# A nanobody against the tRNA-binding domain of phenylalanine–tRNA ligase

The target was the tRNA-binding domain of the phenylalanine–tRNA ligase beta subunit from Dehalococcoides mccartyi.

Target sequence: KDKWPNVYVGQIMEVNRHPNADRLVLVKVDWGQGQETVVTGAPNCKAGDKVVFARTGAVLIDGHNGKEMVLKPAVLRGVESCGMVCSERELGLSDEHEGILILPADAPVGMLAS

Starting nanobody, numbered sequentially rather than by an antibody scheme: EVQLLESGGGLVQPGGSLRLSCAASGRTSSIFAMGWFRQAPGKGREFVATIDVEDGTTYYGDSVKGRFTISRDNSKNTAYLQMNSLRAEDTAVYYCAAISYLRVSLAFFGGFDYWGQGTQVTVSS

Computed backbone of the complex, before any changes:
């Protein structure tokens, strides 16, 4: 099912501290056709893990109001973020949002997540 | 977990002013930004304003620009909404909201993690 266009299985390649914000990290994600840097405050990002990566342009549904939202690049404390690493909440799987969703190690990078 | 408590709502004459407060408690270190939304009877929830808790960057909805000001006091973990030149169409329940560092990329699109119970603002003669 293609429920979430522009949402892919990705792999975290590296996690670096944000230069201007102690609670944020820079996460480089390989999404199969390239790599993007995402700014996030998620506490559980680790290089090597398989994740759900939403590219810029992804249409997400805000579960509180049902309105569609298009993910756009943002500058967060001086660093551009091009995408989002998703929790179960963004995917509509649960209300869990204490950290990002980690997929099985054999999840195929570049496959549409749905 | 974060809890948000709004105060300062009430009845006011057109052209008048109110100041809303939103106190955050609990895991407040997880908060990236705080903001305000409102919901009038029979309508969907409307974005009002947001403020970055560290650098103070603000954004406003088009319907309130120039009339409403969001600010914060980090020592109290509290955001304020100063509402001036109030009109009948500003009548709504006003909700405080906060977004965590986890979902920071959604802050400008209304993807807030935490919500208060709401405070009623009524603009009537």
């Amino acid at each position: 099912k293609d429920k979430w266009p522009n949402v892919y299985v990705g792999q975290i390649m590296e996690v670096n501290r944000h230069p201007n914000a102690d609670r944020l990290v820079l996460v480089k994600v390989d999404w199969g056709q390239g790599q993007e840097t995402v700014v996030t405050g998620a506490p559980n990002c680790k290089a090597g893990d398989k994740v759900v990566f939403a590219r810029t342009g992804a249409v997400l549904i805000d579960g509180h109001n049902g309105k569609e939202m298009v993910l756009k690049p943002a500058v967060l404390r001086g660093v551009e973020s091009c995408g989002m690493v998703c929790s179960e909440r963004e995917l509509g799987l649960s209300d869990e949002h204490e950290g990002i969703l980690i997929l099985p190690a054999d999840a195929p990078v570049g496959m549409l997540a749905s | 977990e974060v809890q948000l408590l709004e105060s300062g709502g009430g009845l006011v004459q057109p052209g008048g002013s109110l100041r809303l407060s939103c106190a955050a408690s609990g895991r407040t270190s997880s908060i990236f930004a705080m903001g305000w939304f409102r919901q009038a009877p029979g309508k969907g929830r409307e974005f009002v304003a947001t403020i970055d808790v560290e650098d103070g960057t603000t954004y406003y909805g088009d319907s309130v620009k120039g009339r409403f000001t969001i600010s914060r006091d980090n020592s109290k973990n509290t955001a304020y909404l100063q509402m001036n030149s109030l009109r009948a169409e500003d009548t709504a329940v006003y909700y405080c909201a906060a977004i965590s560092y986890l979902r920071v990329s959604l802050a400008f699109f209304g993807g807030f993690d935490y919500w208060g119970q709401g405070t009623q603002v009524t603009v009537s003669s």

All structures and outcomes described here were computed, not measured, and reflect an assessment of the predicted interface.

## 1. Ser29Gln + Leu106Phe

Predicted binding improved with Ser29Gln + Leu106Phe, and this variant became the running best. The starting nanobody could not be placed reliably on the target. Now Gln29, in CDR1, formed a backbone hydrogen bond with target Arg23, while Phe106, in CDR3, lay against target Leu60, Met84 and Glu90. An aromatic ring plausibly suited this largely nonpolar patch, although the paired change did not separate the two contributions.

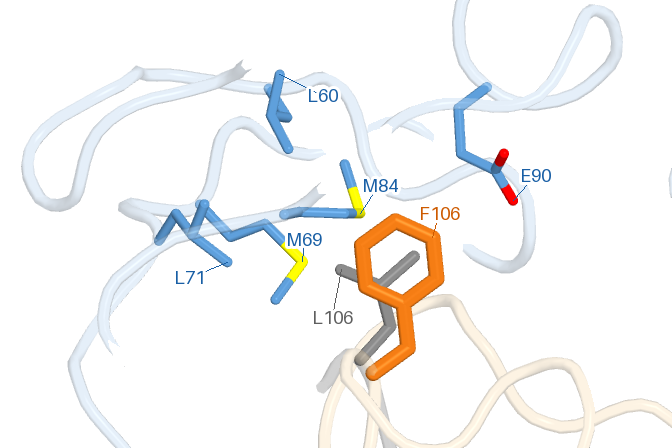
Leu106Phe near target Leu60, Met84 and Glu90, with the old side chain gray, the new one orange and target residues blue. Throughout, dashed lines are the polar contacts of just the one model drawn; a bond that most other predictions lack is treated as absent in the text.

## 2. Glu54Trp + Phe106Leu

If Glu54Trp + Phe106Leu were made, binding would be expected to suffer severely. Glu54, in CDR2, had rested against target Arg77, and Phe106 against the patch around target Met84. With an acid removed from beside the arginine and the ring at 106 gone, the binder again lacked a dependable pose. Either mutation could have been responsible, and neither was kept.

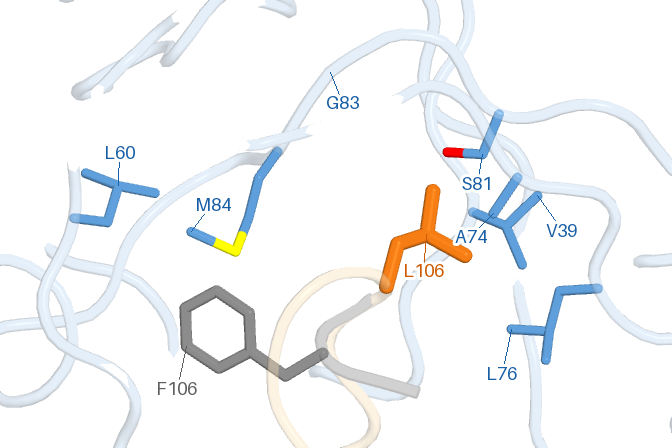
Phe106Leu near target Val39, Leu60, Leu76 and Met84.

## 3. Gln29Glu + Tyr101Gln

Carrying Gln29Glu + Tyr101Gln, the binder was predicted to engage the target far less readily. Gln29 had bonded to target Arg23. Tyr101, in CDR3, had contacted target Arg23, Leu24 and Arg77, hydrogen-bonding to Arg77 and, backbone to backbone, to Gly41. No convincing pose remained. Glutamine may have been a poor substitute for the broad ring, but the new charge at 29 could also have mattered.

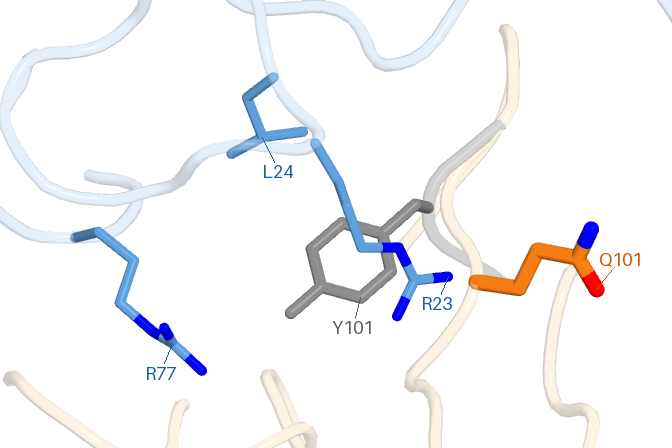
Tyr101Gln among target Arg23, Leu24 and Arg77.

## 4. Ser105Thr + Ala107Ile

The Ser105Thr + Ala107Ile variant bound less well in the prediction, and its placement became uncertain. Both original CDR3 residues had grazed target Leu76, with Ser105 also close to target Val39, Leu71, Gly83 and Met84. Such nonpolar surroundings might seem to invite larger side chains, but there may have been too little room for β-branched ones.

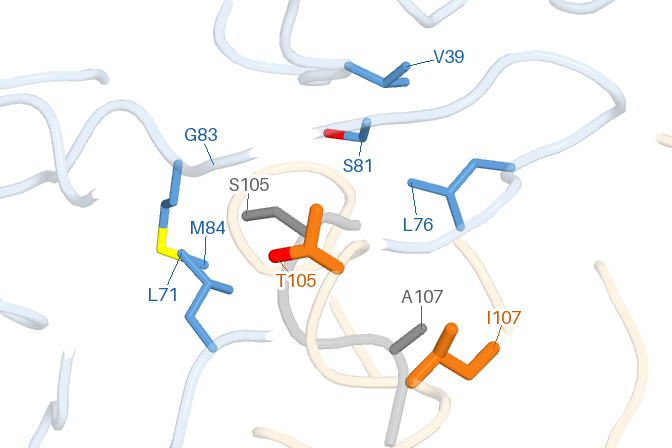
Ser105Thr + Ala107Ile near target Val39, Leu71, Leu76 and Met84.

## 5. Asp55Glu

In computed binding, the Asp55Glu variant underperformed the running best. Asp55, in CDR2, had made only glancing contact with target Arg77. Glutamate preserved the charge and added just a methylene group, yet the binder no longer docked with confidence. So light a contact did not explain the loss.

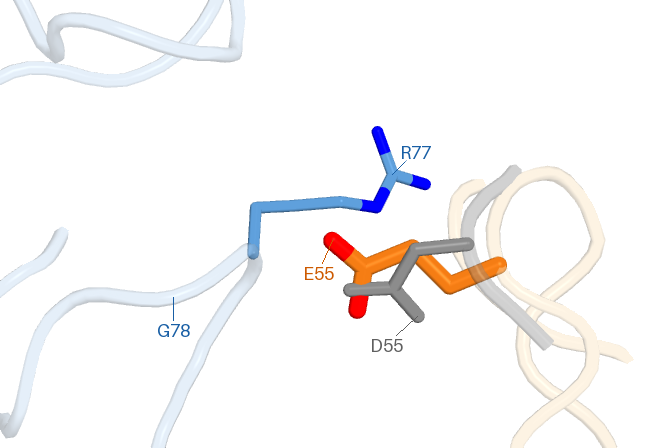
Asp55Glu beside target Arg77 and Gly78.

## 6. Ser105Gly

The Ser105Gly variant was predicted to bind more strongly and became the running best. Gly105 only brushed target Val39 and Met84, giving up serine's other light contacts, but its neighbors gained. Binder Arg103 hydrogen-bonded to the backbone of target His97, and binder Val104 formed backbone hydrogen bonds with target Thr40 and Gly41. Glycine's small size or conformational freedom probably let the loop settle against the target.

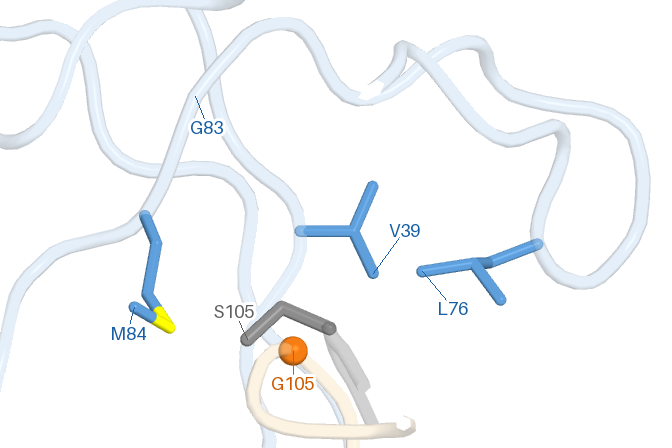
Ser105Gly near target Val39, Leu76, Gly83 and Met84.

## 7. Arg103Glu + Phe108Tyr

Modelled binding worsened sharply with Arg103Glu + Phe108Tyr, leaving no reliable pose. Arg103 had formed a salt bridge with target Glu90 and contacted His97, despite lying near the target's like-charged Arg89. Phe108, also in CDR3, had rested on target Met69 and made a backbone hydrogen bond with His64. Charge reversal may have turned attraction to Glu90 into repulsion, though the added hydroxyl at 108 could have contributed.

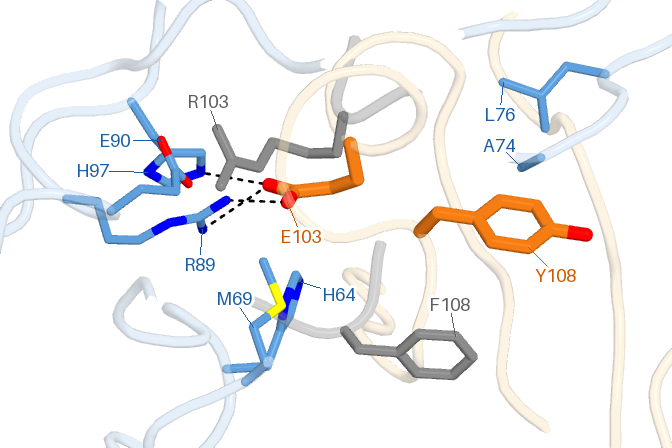
Arg103Glu + Phe108Tyr with target His64, Met69, Arg89, Glu90 and His97.

## 8. Arg103Asn

If Arg103Asn were made alone, binding would be expected to weaken. Asparagine removed the like-charge pairing with target Arg89, but gave up the salt bridge to Glu90 and scarcely reached His97. Binder Leu102 gained contact with target Glu98. However, binder Phe106 and Phe108 lost packing against target Cys86 and Met69, respectively, and framework Arg45 lost its backbone hydrogen bond with target Asn65. The losses apparently outweighed the gains.

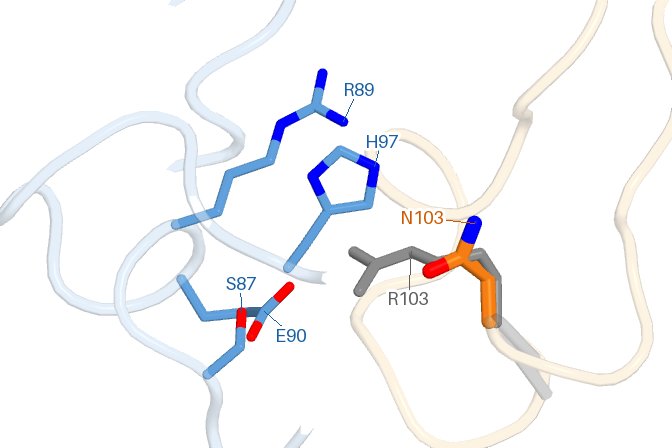
Arg103Asn near target Arg89, Glu90 and His97.

## 9. Phe112Tyr

With Phe112Tyr, the binder was predicted to bind less readily. Phe112, in CDR3, had only skimmed target His64, whereas tyrosine packed against it and made a backbone hydrogen bond with it. These closer contacts did not account for the poorer result, and the running best was unchanged.

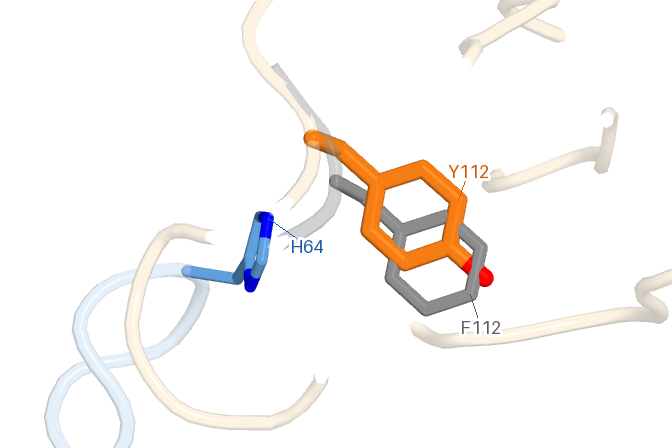
Phe112Tyr beside target His64.

## 10. Arg103Asn + Ala107Phe

For the Arg103Asn + Ala107Phe variant, the prediction was poorer binding. Ala107 had lightly touched target His64, and its replacement packed against target Leu76. Asn103 kept only faint contact with target Arg89 and Glu90. Backbone hydrogen bonds disappeared between binder Val104 and target Thr40 and Gly41, and between binder Arg45 and target Asn65. The new nonpolar contact seemingly could not repay these losses and the missing salt bridge.

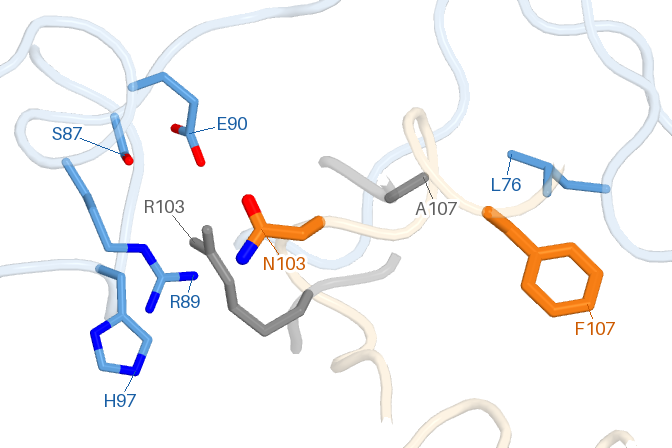
Arg103Asn + Ala107Phe with target Leu76, Arg89, Glu90 and His97.

## 11. Phe32Val

The Phe32Val variant fell far below the running best in computed binding. Phe32, in CDR1, had lain against target Leu76 and Arg77, and without it the binder had no well-defined placement. A phenyl ring can cover both a leucine and the long side chain of an arginine; valine was probably too short to do so.

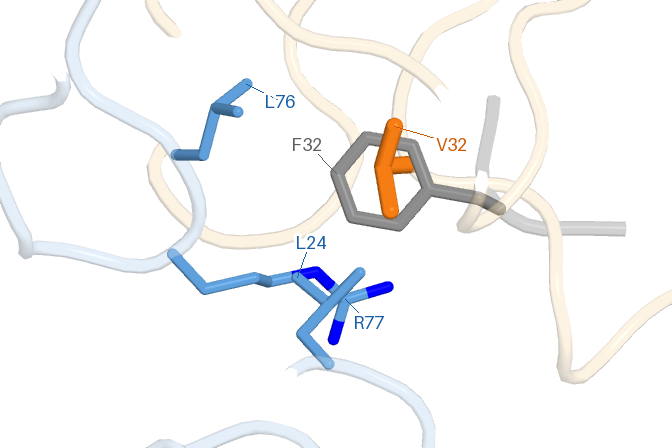
Phe32Val near target Leu24, Leu76 and Arg77.

## 12. Arg103Asn + Phe112Tyr

The Arg103Asn + Phe112Tyr variant was predicted to bind more strongly and became the running best, although each mutation alone had been unfavorable. The pose shifted. Asn103 hydrogen-bonded to target Arg89, where arginine had presented a like charge, and Tyr112 lightly touched target Asp62 and His64.

Binder Val104 exchanged its backbone hydrogen bond with target Thr40 for packing against Thr40 and Leu76, and binder Phe106 gained contact with target Leu60. Binder Arg45 lost its bond to target Asn65, and binder Leu102 its packing against target Pro43. The benefit seemed to come from a rearrangement that required both mutations.

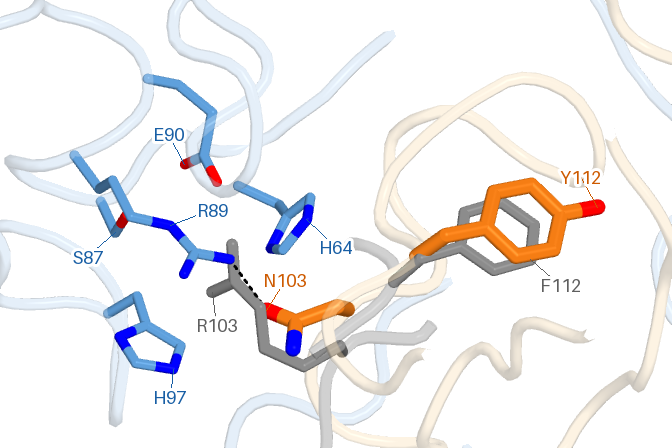
Arg103Asn + Phe112Tyr with target His64, Arg89, Glu90 and His97.

## 13. Gln29Ser + Ala107Phe

Predicted binding worsened greatly with Gln29Ser + Ala107Phe. Ser29 made a backbone hydrogen bond with target Arg23, which Gln29 by now only grazed. Phe107 pressed against target Leu76, where alanine had made little contact, and binder Phe108 and Phe109 gained packing against target Ala74 and Met69. However, binder Asp55, Val104 and Phe106 lost contact with target Arg77, Leu24 and Leu60, respectively. The bulky ring may have displaced the loop from a better fit.

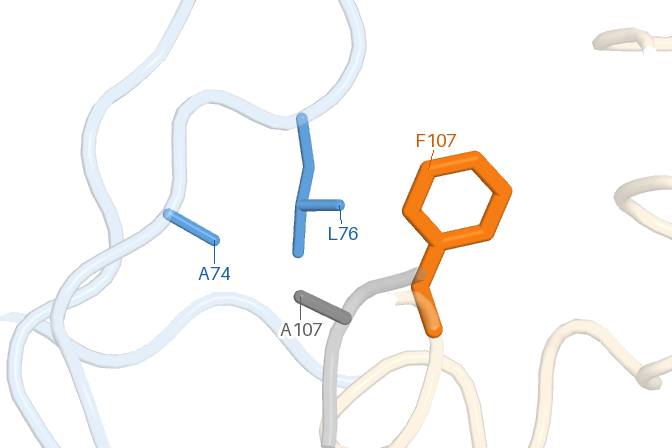
Ala107Phe beside target Ala74 and Leu76.

## 14. Gln29Ser

If Gln29Ser were made alone, binding would be expected to stay about the same. A backbone hydrogen bond again replaced the light contact with target Arg23, but brought no evident advantage, so Gln29 was retained. This result pointed to Ala107Phe as the likely liability in the preceding variant.

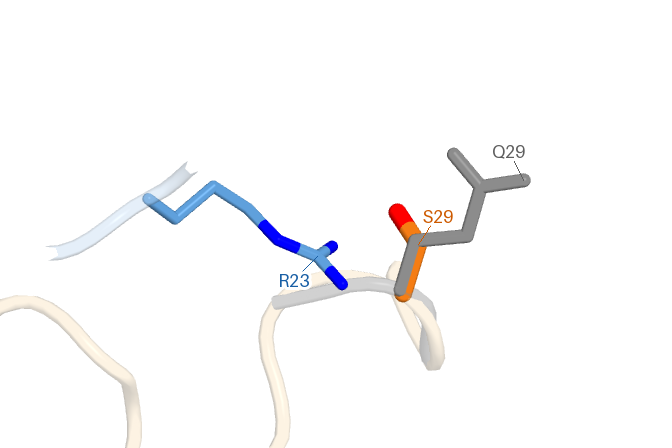
Gln29Ser beside target Arg23.

## 15. Phe106Leu

Bearing Phe106Leu, the binder was predicted to bind far less readily. Phenylalanine had spanned target Leu60, Ile61, Asp62, Met69, Met84 and Glu90; leucine reached only Met84 and Glu90. Binder Val104 also lost its packing against target Thr40, and binder Gly111 its backbone hydrogen bond with target Asp62. Hydrophobicity alone thus appeared insufficient: the patch seemed to need the reach and flat face of the ring.

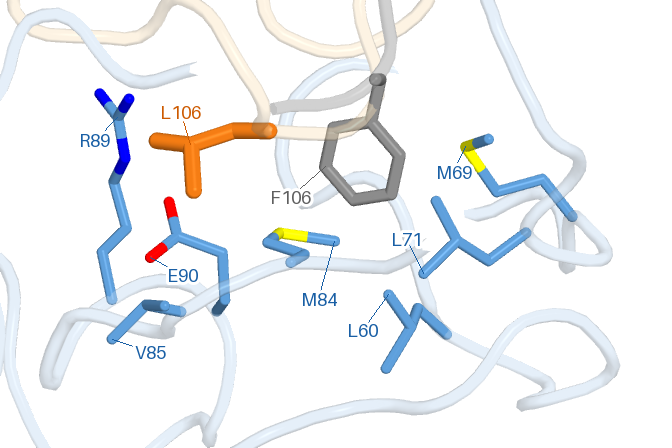
Phe106Leu among target Leu60, Met69, Met84 and Glu90.

## 16. Gln29Ser + Ser100Asp

The Gln29Ser + Ser100Asp variant bound much worse in the prediction. Ser29 again made its backbone hydrogen bond with target Arg23, and neither residue at CDR3 position 100 touched the target consistently, so the contacts offered no explanation. Because Gln29Ser alone had been neutral, Asp100 was the likely cause, perhaps through an effect of its charge on loop shape.

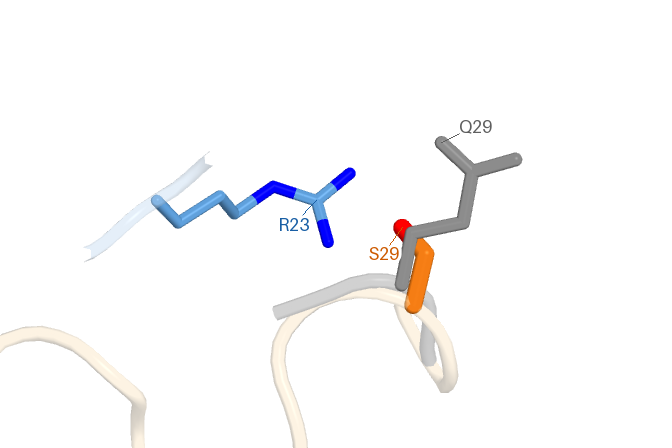
Gln29Ser next to target Arg23.

## 17. Asp55Pro + Gly111Ala

Computed binding of the Asp55Pro + Gly111Ala variant lagged far behind that of the running best, and no trustworthy pose emerged. Asp55 had rested against target Arg77, while Gly111, in CDR3, had made a backbone hydrogen bond with target Asp62. Both mutations restricted backbone freedom, and proline also removed a charge complementary to the arginine. Either could have disrupted the fit.

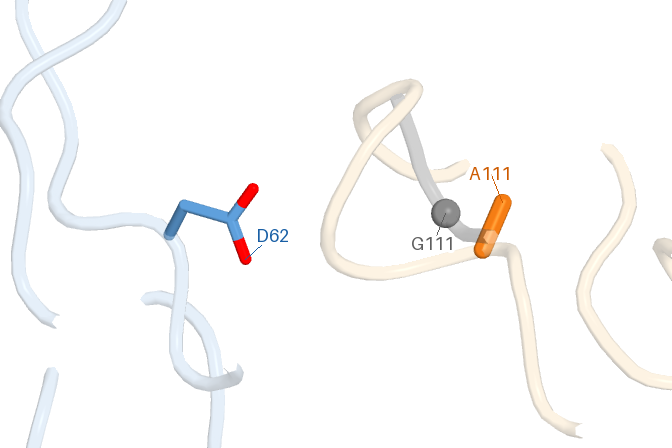
Gly111Ala beside target Asp62.

## 18. Phe32Ser + Gly111Asn

The Phe32Ser + Gly111Asn variant was predicted to bind much less strongly and could not be positioned with confidence. Phe32 had covered target Leu76 and Arg77, with a backbone hydrogen bond to the latter, and Gly111 had bonded to target Asp62. Judging from Phe32Val, losing the ring may have been enough, so the cost of a side chain at 111 remained unresolved.

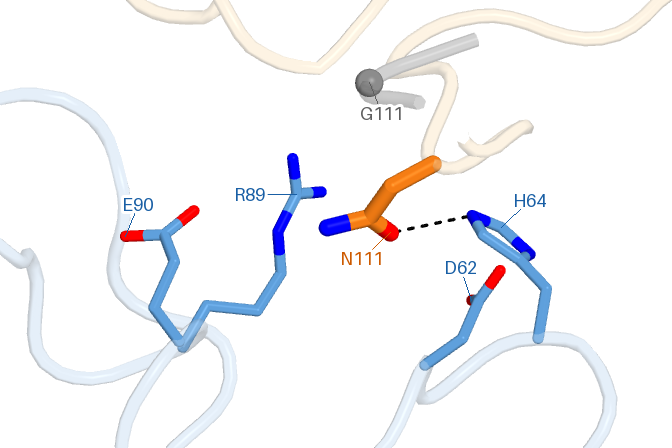
Gly111Asn near target Asp62, His64, Arg89 and Glu90.

## The resulting design

The overall best was variant 12, which differed from the start by Ser29Gln + Arg103Asn + Ser105Gly + Leu106Phe + Phe112Tyr. Its predicted binding was far better than that of the starting nanobody, although its interface was modelled with only moderate confidence.

Final sequence: EVQLLESGGGLVQPGGSLRLSCAASGRTQSIFAMGWFRQAPGKGREFVATIDVEDGTTYYGDSVKGRFTISRDNSKNTAYLQMNSLRAEDTAVYYCAAISYLNVGFAFFGGYDYWGQGTQVTVSS

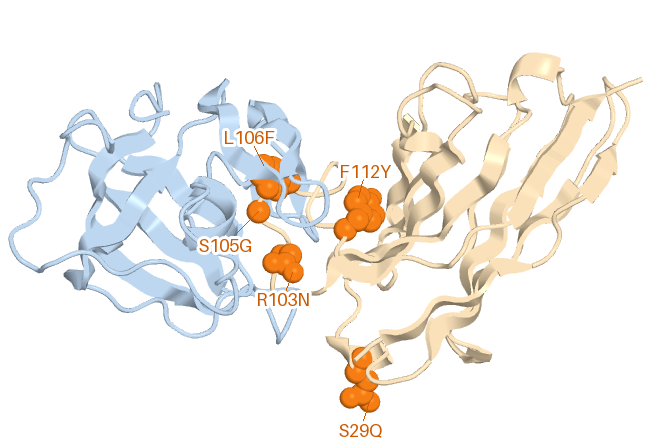
The whole final complex, with the target pale blue, the binder pale orange and side chains that differ from the start as orange spheres.

## What the target wants from a binder

The predictions favored aromatic rings over the target's nonpolar side chains. The clearest cases were binder Phe106, on the patch around target Leu60, Met69 and Met84, and binder Phe32, over target Leu76 and Arg77. Binder Tyr101 contacted target Arg23, Leu24 and Arg77, though it was never changed alone. The acidic CDR2 residues Asp52, Glu54 and Asp55 also gathered around Arg77, with Asp52 forming a salt bridge.

Within CDR3, the predictions favored glycine at 105, beside a nonpolar Val104 that rested on target Leu24, Thr40 and Leu76. Asn103 and Tyr112 were favored only as a pair. In that arrangement, target Arg89 received a hydrogen bond partner in binder Asn103 and a salt bridge from binder Asp113, while target Asp62 bonded to the backbone of binder Gly111 and target His64 met framework Trp115. Binder position 29 accepted glutamine or serine.

The predictions disfavored smaller aliphatic residues at binder positions 32 and 106, and a longer acid at 55. Less directly, paired mutations argued against bulk at 105 or 107, negative charge at 100 or 103, and replacement of Gly111. New local contacts were an unreliable guide, and the favored changes in CDR3 appeared to be those that helped the whole loop sit against the target.